# Fitting a nanobody to a putative XRE-type DNA-binding protein

An arginine sits in a short loop between a strand and a helix of our target, a putative XRE-type DNA-binding protein from Actinomycetes. Around it lie the aromatic and acidic side chains that face a 118-residue nanobody. Every structure and outcome here comes from computer prediction, not from experiment.

Target sequence: MTVFRATAARDGRFWSVTIHDLPENTAGFTQGRNWTEAEEMTRDAIAGLLDIPADSFDVLLTPEDEEAARAIAAAQQAREEAERAEAAKQRSLQEAALVLTGRGFTVRDAGRALGVSYQRISQLTRGSDQRAGEAA

Starting nanobody: QVQLVETGGGLVQAGGSLRLSCATSGFIFRFIIMGWYRQAPGKERELVASISGGGSADYADSVKGRFTISRDNAKNTISLEMNSLKPDDTAVYYCNIAGRIKGIESNWGQGTQVTVSS

Structure prediction before any mutation:
């Protein structure tokens, strides 16, 4: 999905937005009373200027202020890293639960070994029981 | 080139009403927040009302409940309906793009004089 970058500058009571990544000779500008309206108006302007559906692209709005932009980028990067790490943790936990129970650990023993409840081990391995029945 | 033409001012008694109009050209009107400003003698120009492209309006405390801003995106115009006018509303009224927009130079028009007598 195409992403259009836009930068916002505070100008008194308003955010003034410059829209980037537009075709040559297409100038995109809009404004919003607050951050939410600035994002909405930016989306509307792109859709109108390019005659494309408003839900066919993403908008990345960042402030022109470099310190603010760096802070937002750093927070977003940290959030994305945490999300990836959490997903990897859940996959690893499921894989370990399947390995341990497959090698004779009870769900209680697997839970103690992995530092989670036995109910969690049972949840993580339930789909395996269903698939094992299909082989027959 | 941005052009802004204000009309509708005049002399009115306190408690009266006026409707101002602003014709615009030279920019893509529907995406831009527009404002009505006023400047009394010896004072700085102040924003009295603004309206977003989607029609959301905001007002200075001094005019809330008395003034109504509206826009017509098909005609590229904004209007200011002013009711219950007071002598303190006496000023030259201007319309303009609210704030600064990169790549658009918007100079003030001549404005329209509103005089409210007591």
């Amino acid at each position: 999905m195409t992403v259009f970058r836009a930068t916002a500058a505070r100008d008194g009571r308003f955010w003034s937005v410059t829209i980037h990544d537009l075709p040559e000779n297409t100038a995109g500008f809009t404004q919003g009373r607050n951050w939410t309206e600035a994002e909405e108006m930016t989306r509307d302007a792109i859709a109108g200027l390019l005659d494309i559906p408003a839900d066919s692209f993403d908008v990345l709005l960042t402030p022109e202020d470099e310190e603010a932009a760096r802070a937002i980028a750093a927070a977003q990067q940290a959030r994305e890293e945490a999300e990836r790490a959490e997903a990897a943790k859940q996959r690893s936990l499921q894989e370990a639960a399947l390995v341990l129970t497959g090698r004779g650990f009870t769900v209680r023993d697997a839970g103690r070994a992995l530092g989670v409840s036995y109910q969690r081990i049972s949840q993580l391995t339930r789909g395996s029981d269903q698939r094992a029945g299909e082989a027959a | 080139q941005v052009q802004l033409v204000e009309t509708g001012g005049g002399l009115v008694q306190a408690g009266g009403s006026l409707r101002l109009s602003c014709a615009t050209s030279g920019f893509i009107f529907r995406f831009i927040i527009m404002g009505w400003y006023r400047q009394a003698p010896g004072k700085e120009r102040e924003l009295v009302a603004s309206i977003s492209g989607g029609g959301s309006a905001d007002y200075a405390d001094s005019v809330k409940g008395r003034f109504t801003i509206s826009r017509d995106n098909a005609k590229n115009t904004i209007s200011l309906e002013m009711n219950s006018l007071k002598p303190d509303d006496t000023a030259v009224y201007y319309c303009n793009i609210a704030g600064r927009i990169k790549g658009i130079e918007s100079n003030w028009g001549q404005g329209t004089q509103v005089t409210v007598s007591s």

Numbering runs sequentially along each chain, not by an antibody scheme. Each mutant is made from, and compared with, the baseline: the best design so far.

## R30->S + F31->G + G99->E + I104->P

In the binder's CDR1, F31 lies against target D44, A45 and L49, while R30 grazes target M41 and G48. In CDR3, G99 skims target D11, F14 and Q31, and I104 has no lasting contact. Would you expect these swaps to help the binder engage?

No, they should hinder it, and the model cannot place the mutant reliably. Stripping the ring from the target's helix is a plausible cause, but the four swaps cannot be separated.

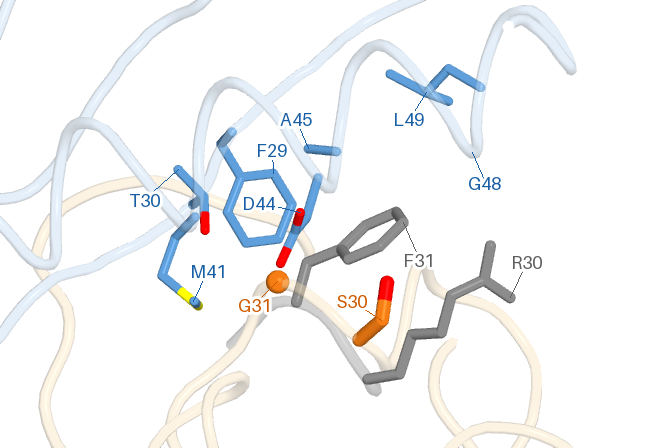
F31->G and R30->S near target D44, A45 and L49, with old side chains gray, new ones orange and target residues blue. These views use one predicted model apiece and draw its polar contacts as dashes; the text follows the consensus of the predictions, so the two can differ.

## F31->W + S52->W + G99->Y + I104->F

Binder F31, G99 and I104 start as before, and S52 in CDR2 hydrogen-bonds to target E37. Do four new aromatic side chains improve complementarity?

No, predicted binding worsens, with no dependable pose. So much added bulk may not fit, and tryptophan gives up the serine's small hydroxyl.

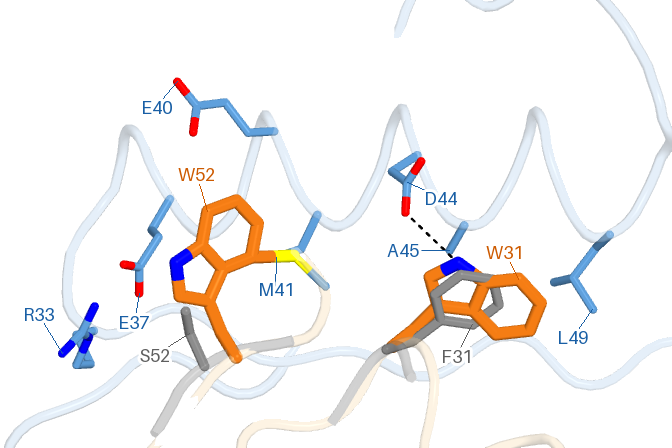
F31->W and S52->W near target E37, M41, A45 and L49.

## D58->K + K102->M

Binder D58 in CDR2 forms a salt bridge with target R13 and leans on R33. Binder K102 in CDR3 pairs with target E64 and rests on F29. Should this count as a gain-of-binding mutant?

No, it is predicted to lose binding, and its placement is uncertain. Both charge pairs become impossible, and a lysine beside two target arginines probably adds repulsion.

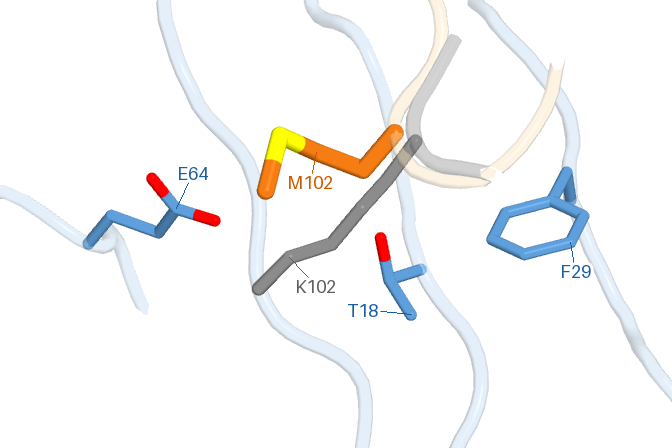
K102->M near target T18, F29 and E64.

## K102->R

This time only the binder lysine touching target F29 and E64 changes. Would you expect arginine to help?

No, modelled engagement seems about the same, so the baseline keeps lysine. R102 retains the E64 salt bridge but not the F29 contact, suggesting that positive charge matters more here than exact shape.

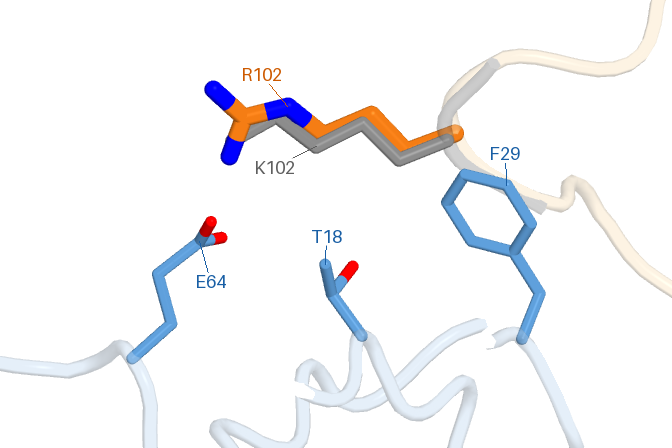
K102->R near target F29 and E64.

## S50->R

Binder S50 in CDR2 hydrogen-bonds to target R33. Does arginine improve the fit?

No, computed binding worsens, and no convincing pose emerges. A long, positive side chain probably crowds and repels the target arginine that serine accommodates.

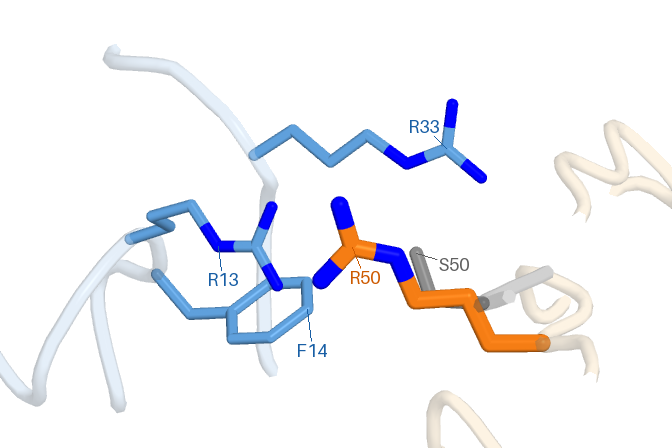
S50->R near target R13, F14 and R33.

## I33->N + S52->D + R100->P + K102->R

Binder I33 in CDR1 nestles against target F14, Q31 and G32. In CDR3, R100 makes backbone hydrogen bonds with target D11 and S16. Binder S52 and K102 reach target E37 and E64, respectively. Is this a gain-of-binding combination?

No, binding is expected to fall, and the pose is unreliable. K102->R is neutral alone, so suspicion falls on the others: asparagine removes a hydrophobic anchor, aspartate faces an acid, and proline lacks a backbone NH.

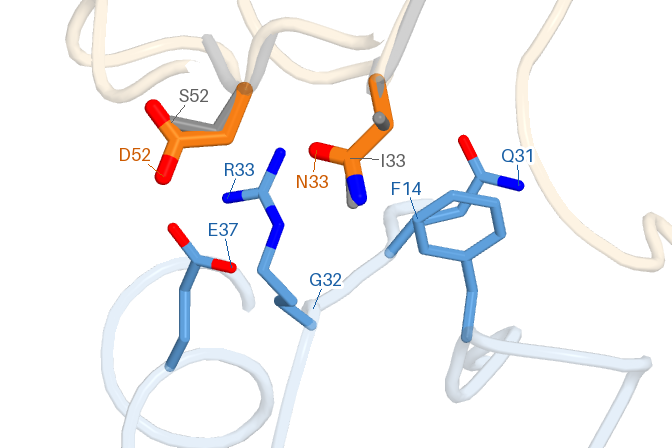
I33->N and S52->D, laid onto the baseline's pose, near target F14, Q31 and E37.

## R30->K + F31->Y + I51->V + D58->Y

Binder R30 and F31 face the target's helix, I51 in CDR2 brushes target R33, and D58 pairs with target R13. Would you expect these swaps to help?

No, they should hinder engagement, and the model finds no trustworthy placement. Losing the acid at 58 may matter, as may adding a hydroxyl near target A45 and L49, but neither is tested alone.

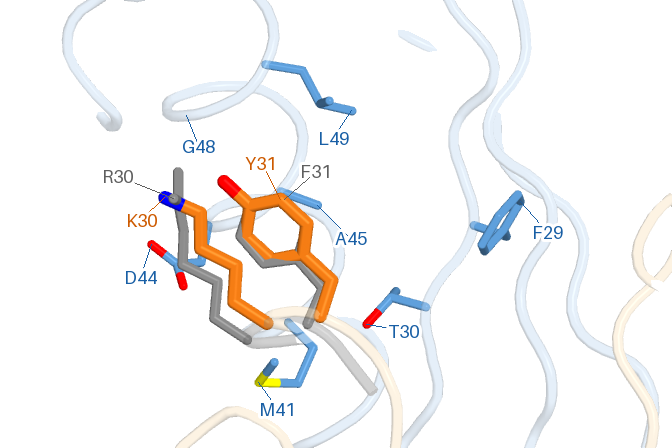
F31->Y and R30->K near target M41, A45, G48 and L49.

## I32->F

Binder I32 in CDR1 only grazes the target strand at F29, T30 and Q31. Does phenylalanine improve complementarity?

Yes, predicted binding improves greatly, and this mutant becomes the baseline. F32 settles against all three residues, and binder F31 gains a backbone-to-backbone hydrogen bond with target Q31, though binder D58 stops leaning on target R33. The broad ring probably fills space that isoleucine leaves open.

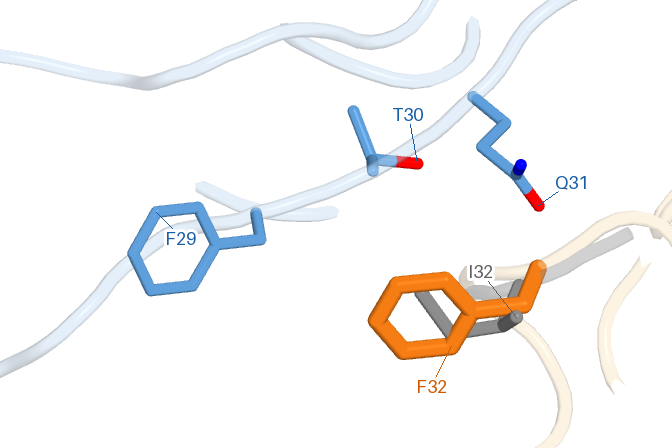
I32->F beside target F29, T30 and Q31.

## G54->R + I101->V

Binder G54 in CDR2 has no persistent contact, and I101 in CDR3 rests on target Q31. Should this pair be considered a gain-of-binding mutant?

Yes, it gains binding in the model, and both swaps carry forward. R54 lies along target E40 and M41 and forms salt bridges with E40 and D44. V101 keeps the Q31 contact, and binder K102 picks up target F29. Matching the helix's acids is the likelier explanation, although the swaps come together.

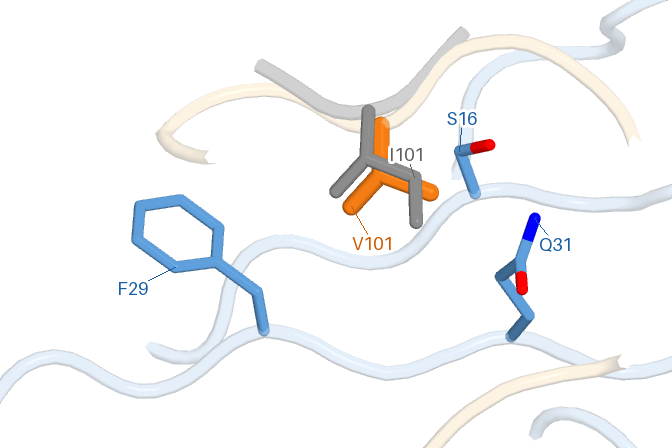
I101->V near target S16, F29 and Q31.

## I28->T + S52->N + G53->S + R100->N

Binder I28 in CDR1 brushes target L49, and G53 in CDR2 brushes target M41. Binder S52 hydrogen-bonds to target E37, and R100 to target D11 and S16 through the backbone. Would you expect these swaps to help?

Yes, they should, and all four enter the baseline. N52 keeps the E37 bond and adds close contact, S53 meets M41, and binder I33 now reaches both. T28 and N100 touch little, and a few contacts go, including the recent bond between binder F31 and target Q31. A snugger fit against the helix may outweigh those losses.

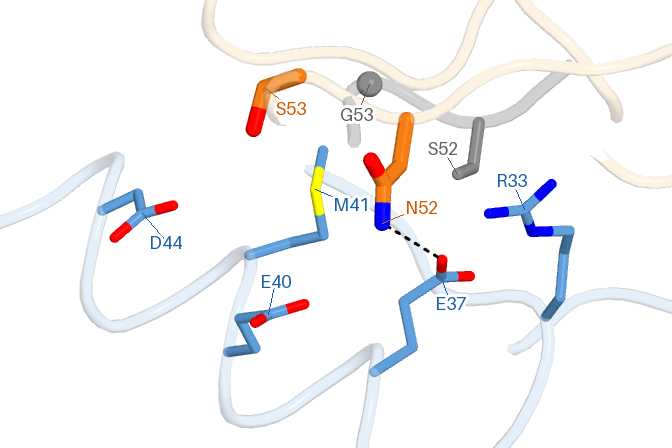
S52->N and G53->S near target E37 and M41.

## A57->R + G99->Y

Binder A57 in CDR2 lightly touches target R33, and G99 lightly touches target F14. Do larger side chains improve the fit?

No, modelled binding worsens. R57 adds little, while Y99 presses on target F14 and R33. Binder I33 and framework L47 both lose F14, and binder D58 loses the salt bridge it now makes with R33. The ring seems to displace established partners.

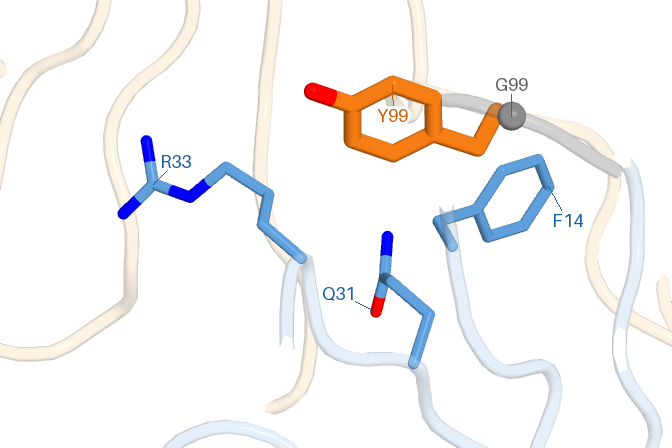
G99->Y near target F14, Q31 and R33.

## R54->F + G103->M

Binder R54 bridges to target E40 and D44, and G103 in CDR3 skims target F29. Is this a gain-of-binding mutant?

No, it is predicted to lose binding. F54 covers target E40, M41 and D44 but cannot pair with their charges, although binder R30 picks up D44. M103 reaches target A27 and F29, while binder V101 loses target T30 and Q31. Both the lost charge and a shifted CDR3 may contribute.

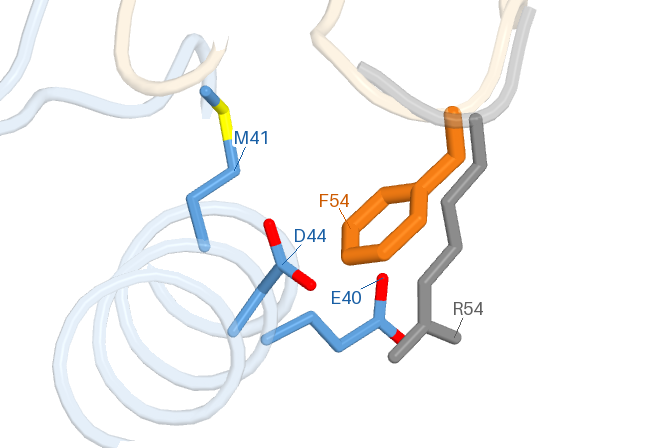
R54->F near target E40, M41 and D44.

## R30->K + S50->N + S56->A + G99->F

Binder R30 grazes target G48, S50 and S56 in CDR2 hydrogen-bond to target R33, and G99 skims target F14. Would you expect these swaps to help?

No, they should hinder engagement severely. K30 makes no stable contact, A56 keeps its backbone bond to R33, and N50 keeps a hydrogen bond but loses the backbone one. F99 lies against F14 and R33, while binder I33 loses target F14, E37 and M41. This echoes the tyrosine at 99 and again suggests crowding.

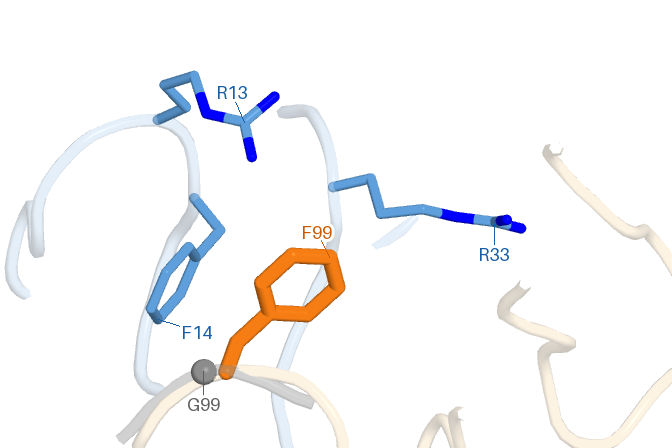
G99->F near target R13, F14 and R33.

## F31->M + S56->G + I97->S + G99->P

Binder F31 lies against target A45, G48 and L49, and S56 makes a backbone bond with target R33. In CDR3, I97 and G99 brush target Q31 and F14, respectively. Do these swaps improve complementarity?

No, computed binding worsens sharply, and no credible pose remains to explain why. Methionine may replace the ring poorly, and proline may distort CDR3.

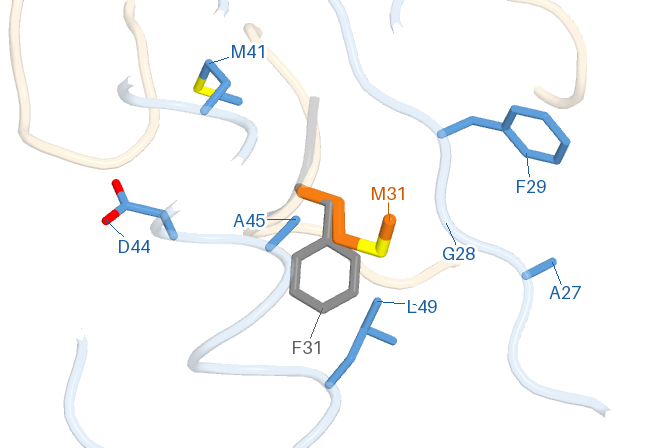
F31->M near target M41, A45 and L49.

## G103->L

Binder G103 makes only glancing contact with target F29. Should leucine be considered a gain-of-binding swap?

No, it loses binding in the model. L103 and binder I104 both meet F29, but binder V101 loses target T30, as it does with methionine at 103, and binder R54 loses target E40. Bulk here probably shifts the binder at the expense of better contacts.

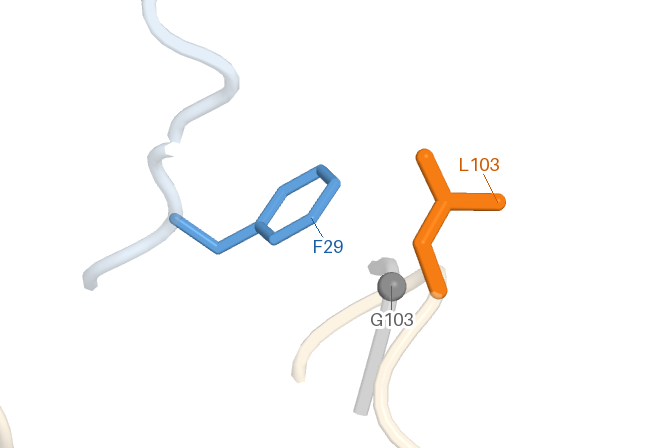
G103->L beside target F29.

## What this target wants

The best design combines I28->T + I32->F + S52->N + G53->S + G54->R + R100->N + I101->V. Its interface is modelled with confidence, and its predicted binding is far better than the starting nanobody's.

Final nanobody: QVQLVETGGGLVQAGGSLRLSCATSGFTFRFFIMGWYRQAPGKERELVASINSRGSADYADSVKGRFTISRDNAKNTISLEMNSLKPDDTAVYYCNIAGNVKGIESNWGQGTQVTVSS

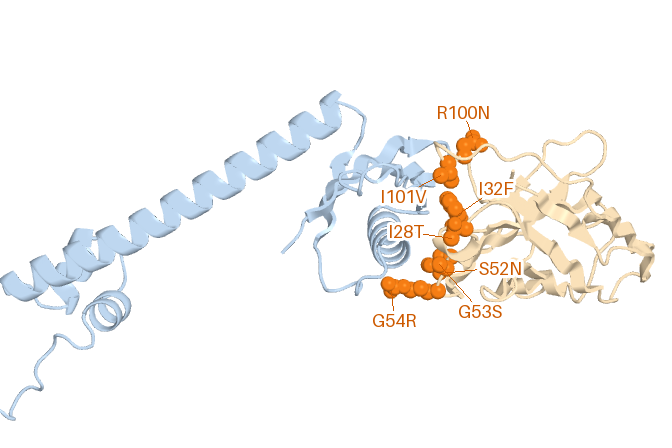
The final complex, with the target pale blue, the binder pale orange and the changed side chains as orange spheres.

The predictions favor a hydrophobic center. Binder F32 against target F29, T30 and Q31 is the clearest single gain. Binder F31 covers target A45, G48 and L49, while I33 spans the strands and helix. Binder L47 and A98 meet target F14, and V101 adds to the strand contact.

Around that center, they favor matched polar groups. Small S50 and S56 and acidic D58 on the binder suit target R33. Binder N52 and S53 fit target E37 and M41, and R54 pairs with target E40 and D44. Lysine or arginine at binder 102 serves target E64.

They disfavor arginine at binder 50 and bulk at 103. Every mutant replacing binder F31, D58 or G99 also fares worse, though always alongside other swaps. Avoid added bulk that wins a contact by dislodging its neighbors.